The surface that the binder covered on acylphosphatase from Fusobacteriia was made of a helix and neighbouring loops, with exposed aromatic side chains set among charged ones. The binder was a helical minibinder of 86 residues.

Target sequence: MTKKYIVYGRVQGVGFRYFVQELAKKLKFNGRVKNLFDGSVEVVIDSSRHEEILKEIKKGNFFSHVDEIKEIETLETTYEDFKVLY

Starting binder sequence: MPSGLSDAELAAEAAAVRRKLSRRERRLFRELARAFLRGRRAFKRAQRRVQREIPDERADEIMYILSLIQSARNARRLLRRFIRLR

Here is the predicted structure of the unmutated complex.
Amino acid sequence: MTKKYIVYGRVQGVGFRYFVQELAKKLKFNGRVKNLFDGSVEVVIDSSRHEEILKEIKKGNFFSHVDEIKEIETLETTYEDFKVLY
Amino acid sequence: MPSGLSDAELAAEAAAVRRKLSRRERRLFRELARAFLRGRRAFKRAQRRVQREIPDERADEIMYILSLIQSARNARRLLRRFIRLR
């Protein structure tokens, strides 16, 4: 099941997107991550383990601070890898 | 912070990501790391310079390396070790 989320907080310019990509390797999920113009980060997750993955994303890396993660929509799209969109 | 990673595992991952940097990017990393040890104002100035001088993708990767090192139990010692690498 593929879902789109928006991550709010101090999440841009702090290595957060790369952190999520590395998390995808460790937890073996697919999807996409990119910065948005308002300072938030969009994360698309294709997995059966959304709660576990969001729990780890909420932890962030040393320099990030996640204030909130909002679930935006469920998508029909499936993914075969995880990529950062720069 | 991901639990379960030892300082050795964090160092190995940081080193692996660092090997992908160019010589110039490694120099910028060392400058950023030294500025971090000096204090918050020095760090913010160095961070802005890095963000101006190289593409967003590369700056994000540099910040991720630093975040791995700072997650270590002996973060300061590990950071000083990385500053000495060429």

Nothing here was measured in an assay: all structures and binding outcomes were predicted by a model. Each design was made from the best one so far, called the reference, and compared with it.

At the start, the binder's fourth helix supplied most of the contacts. It lay against target R17, Y18, F19 and E22 in the helix, and V14, G15, N61, F62, F63 and Y86 in the loops.

The first design combined E61W and S71Y in the fourth helix, and the model judged it less likely to bind. Binder W61 still lay against target Y18 but lacked the glutamate's hydrogen bond to it. Binder Y71 packed on target F62, which serine had only grazed, and hydrogen-bonded to its backbone. Nearby, binder D60 lost hold of target Y86, so the gains may not have covered the losses. Neither substitution was kept.

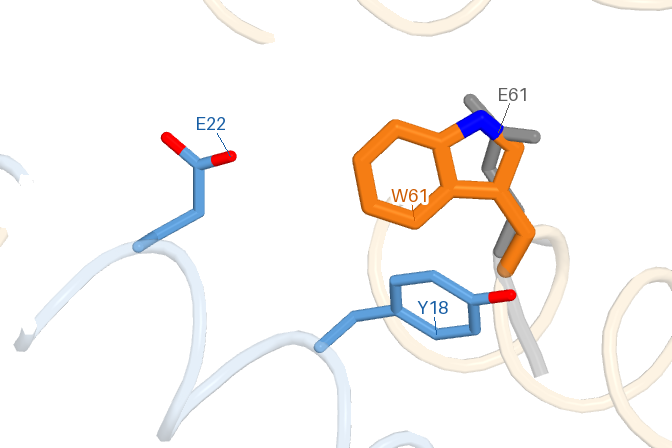
E61W near target Y18 and E22, with the old side chain gray, the new one orange and target residues blue. These views use one predicted model apiece and draw its polar contacts as dashes; the text goes by what most predictions agree on, which may be fewer bonds.

D60W, in the same helix, made the binder far less likely to bind, by the model. The aspartate had formed a salt bridge with target R17 and hydrogen bonds to Y86 and the backbone at G15 and Y18. With tryptophan, the model could not place the binder reliably. A bulky, neutral ring was probably a poor replacement for a compact carboxylate in this polar site.

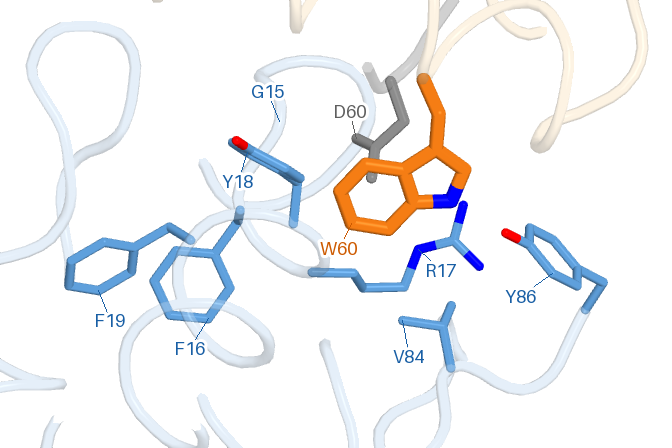
D60W among target G15, R17, Y18 and Y86.

With F36D, in the second helix, predicted binding became less likely. The phenylalanine had rested on target F63, whereas the aspartate paired with target R10. Binder F43 also left target F63 for R10 and V14. The new salt bridge apparently did not repay the lost aromatic packing.

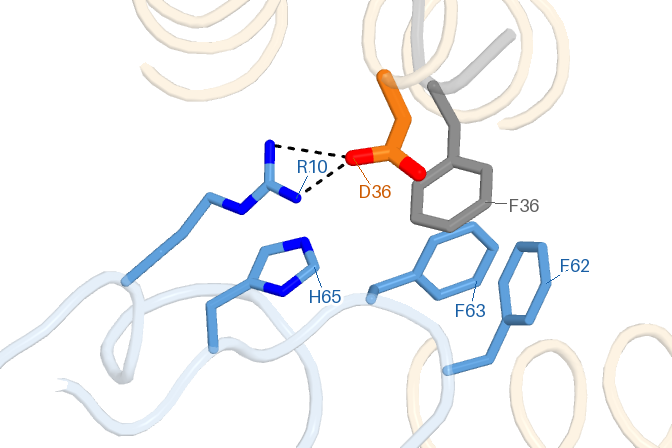
F36D near target R10, F62 and F63, with the old binder overlaid on the new pose.

Q51N, D60S and Y64F together were rated much less likely to bind. In the third helix, binder position 51 lost a faint contact with target G13. Binder F64 preserved the tyrosine's packing on target Y18, F19 and E22 and added G15. Binder S60, however, merely touched target Y18, without the salt bridge or hydrogen bonds, making it the likeliest cause.

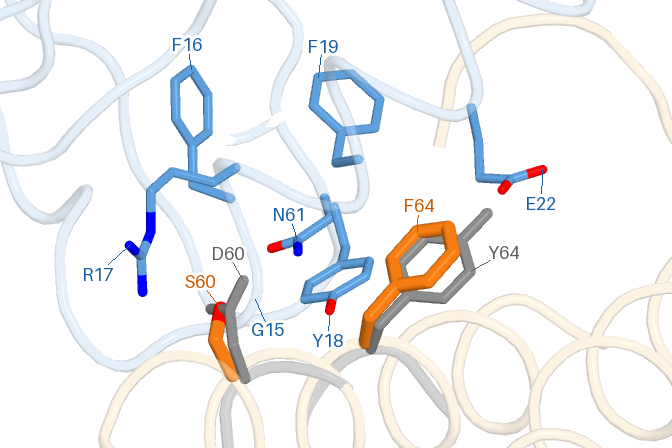
D60S and Y64F beside target G15, R17, Y18, F19 and E22.

A16R with F29A came out more likely to bind in the model and became the reference. Neither alanine 16 nor phenylalanine 29 of the binder had made steady contact with the target. Now binder R16 reached from the first helix to form a salt bridge with target E22, despite the positive K25 nearby, while binder A29 stayed out of contact. Binder K20 also gained a hydrogen bond to target Y18. Charge pairing was a plausible explanation, although the substitutions were not tested separately.

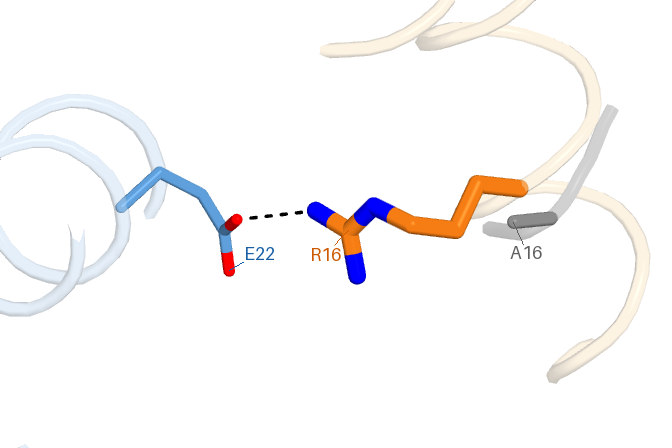
A16R beside target E22.

The model found M63F with L66I far less likely to bind. In the fourth helix, binder M63 had fitted against target V14 and F63, and binder L66 against the same F63. The variant had no dependable pose. A rigid ring and a side chain branched near the backbone may have fitted poorly, even though both were hydrophobic. The reference stood.

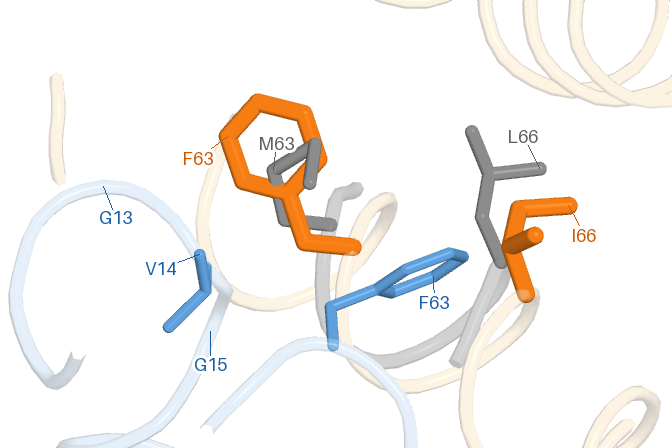
M63F and L66I near target V14, G15 and F63.

D60R left the design much less likely to bind, again by prediction. The aspartate's links to target R17, Y18 and Y86 gave way to an uncertain pose. Arginine presumably put a long, positive side chain where target R17 favored a short, negative one.

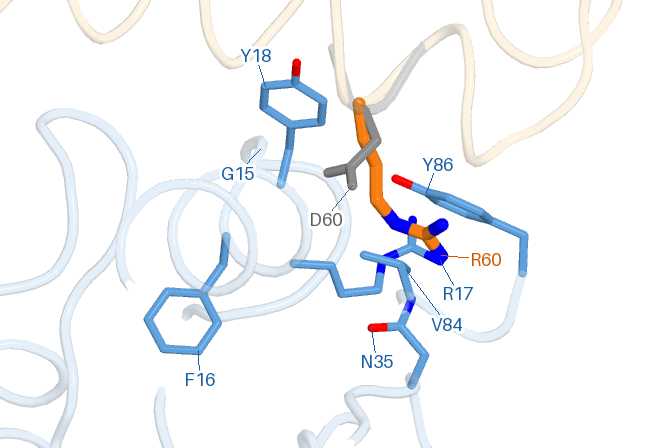
D60R near target R17, Y18 and Y86, with the variant overlaid on the earlier pose.

After E57F, in the fourth helix, the model considered the binder less likely to bind. The glutamate had packed on target Y86, and the ring extended that packing to Y18 and V84. Yet binder D60 lost both its packing and its hydrogen bond with Y86, suggesting that the added contact came at a neighbour's expense.

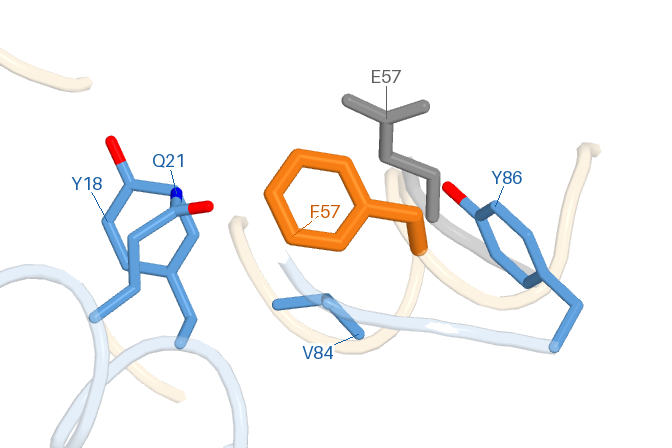
E57F among target Y18, V84 and Y86.

Q47T and Q51E, both in the third helix, gave a design far less likely to bind, by the model. Each glutamine had only brushed target G13, and neither replacement kept a steady contact. Such small changes in contact did not explain so large a drop.

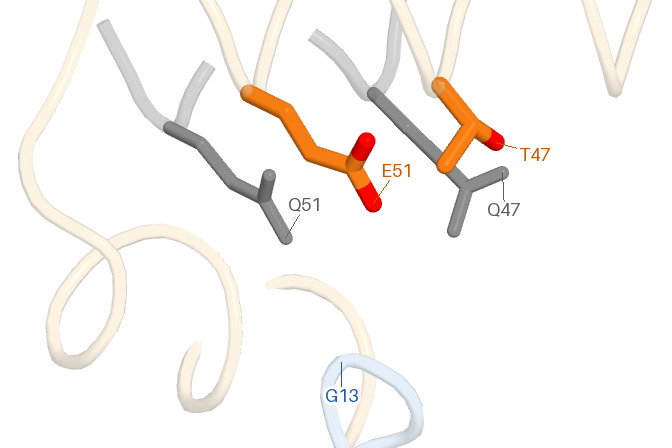
Q47T and Q51E near target G13.

Q70M raised the predicted likelihood of binding and was carried forward. This residue of the fourth helix packed on target F62 both before and after. With the partner unchanged, the benefit probably came from chemistry: methionine is about as long as glutamine but offers an aromatic ring a nonpolar surface in place of a polar amide.

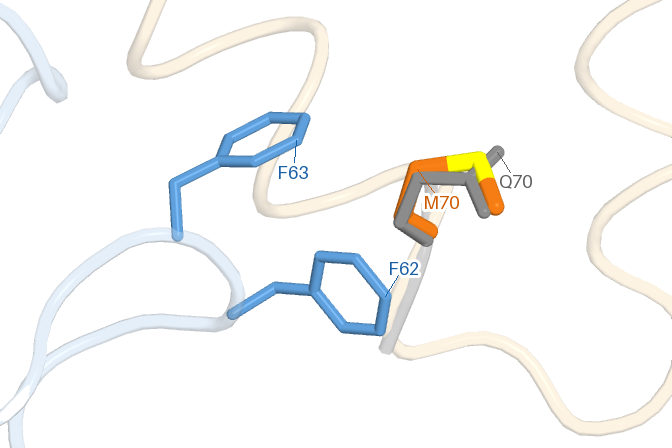
Q70M beside target F62 and F63.

For K20W, in the first helix, the prediction was a binder less likely to bind. The lysine had hydrogen-bonded to target Y18, while tryptophan found no steady partner. The salt bridge from binder R16 to target E22 vanished too. Losing these polar links seemed to outweigh both new packing elsewhere and relief from the like charge of target K25.

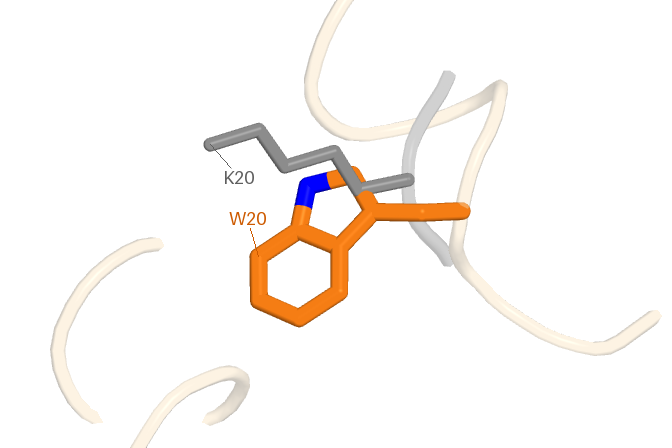
K20W, with the old binder overlaid on the new pose and no target residue near enough to draw.

A design with E57G, E61L and M70A, all in the fourth helix, was also modelled as less likely to bind. Binder L61 and A70 kept the contacts with target Y18 and F62, respectively, though alanine had less surface to offer. Binder G57 scarcely reached target Y86, and binder D56 and D60 lost that tyrosine as well. Loosening around Y86 may have mattered, but no single substitution could be blamed.

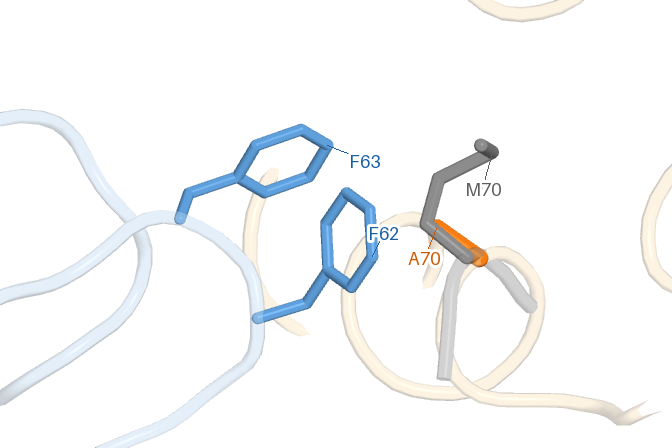
M70A beside target F62 and F63.

F36Y with D60G was far less likely to bind, according to the model. Binder Y36 retained the packing on target F63 and added F62. Binder G60, having no side chain, only skimmed target G15 and Y18. As every replacement of D60 had accompanied a large drop, the missing carboxylate was the probable reason.

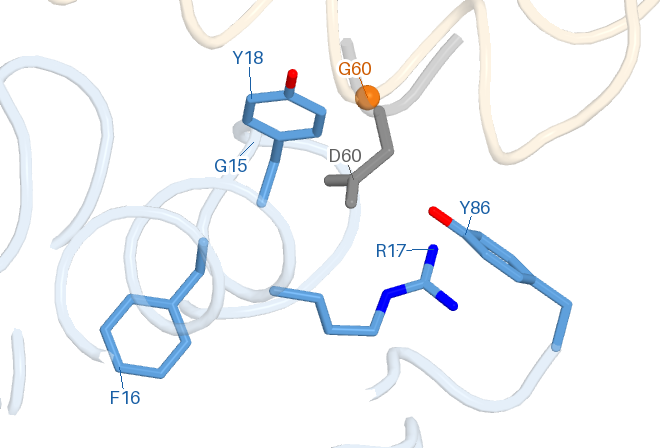
D60G near target G15, R17, Y18 and Y86.

M1S, E13N and E61M produced a design that the model judged more likely to bind, and all three entered the reference. The binder's first residue made no steady contact in either form. In the first helix, E13N removed a negative charge close to target E22. Binder M61 packed on target Y18, as the glutamate had, by then without its early hydrogen bond. Reduced repulsion or nonpolar packing could have helped, though tryptophan and leucine at binder position 61 had both appeared in poorer combinations.

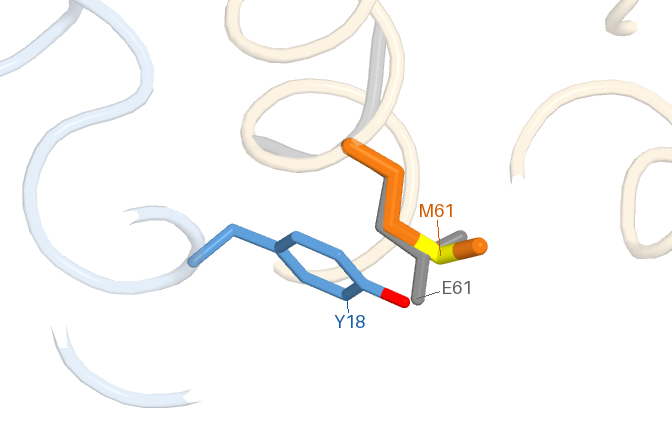
E61M against target Y18.

Pairing K20A with M63R made predicted binding far less likely. Binder A20 lacked the lysine's hydrogen bond to target Y18. Binder R63 kept contact with target V14 and hydrogen-bonded to the G13 backbone, but it left target F63 and brought a positive charge near target R17. Either substitution could have contributed, and neither was retained.

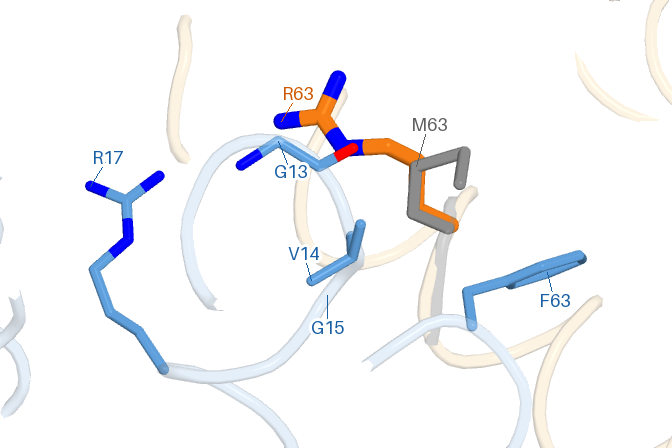
M63R among target G13, V14, R17 and F63.

A75S, in the fifth helix, left the binder about as likely to bind as before, by the model. Neither alanine nor serine made steady contact with the target, consistent with the lack of effect. The reference kept its alanine.

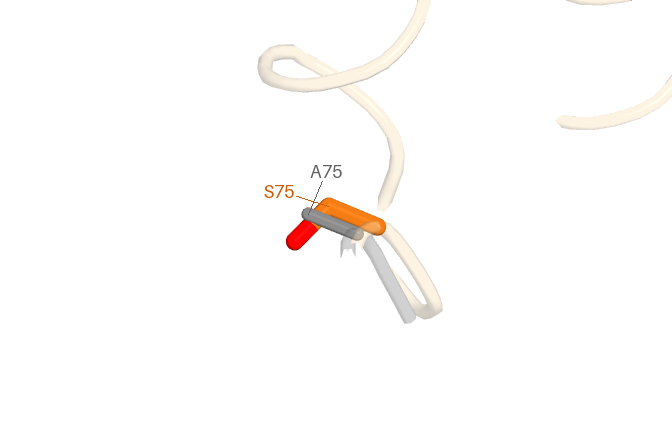
A75S, with no target residue near enough to draw.

The best design overall carried M1S, E13N, A16R, F29A, E61M and Q70M. The model rated it far more likely to bind than the starting binder and was confident of its interface.

Final binder sequence: SPSGLSDAELAANAARVRRKLSRRERRLARELARAFLRGRRAFKRAQRRVQREIPDERADMIMYILSLIMSARNARRLLRRFIRLR

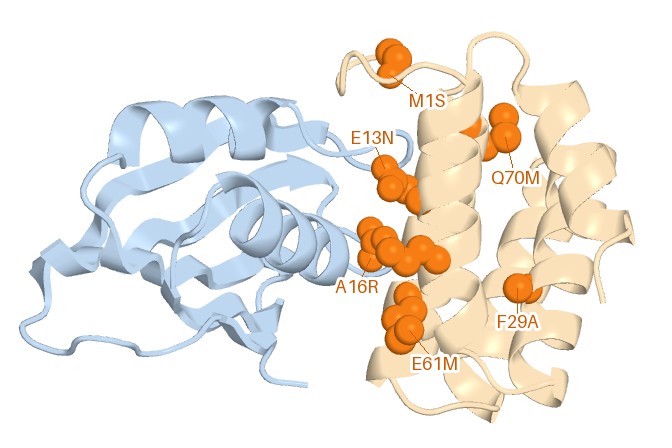
The final complex, with the target pale blue, the binder pale orange and side chains that differ from the start as orange spheres.

The predictions favored, above all, an aspartate at binder position 60, pairing with target R17 and hydrogen-bonding to Y86 and the Y18 backbone. Binder D56 and E57 flanked this site. Around target V14, F62 and F63, they favored nonpolar packing from binder F36, F43, M63, L66 and M70. Along the target helix, binder V17, M61 and Y64 covered Y18, while binder K20 hydrogen-bonded to it and binder R16 paired with E22.

The predictions argued against replacing binder D60, disturbing its contact with target Y86, or putting charges in place of the side chains resting on target F63. Designs that altered binder K20, M63 or the glutamines at 47 and 51 also fared poorly, though mostly in combinations. Extra contacts were no guarantee of improvement when established ones were lost.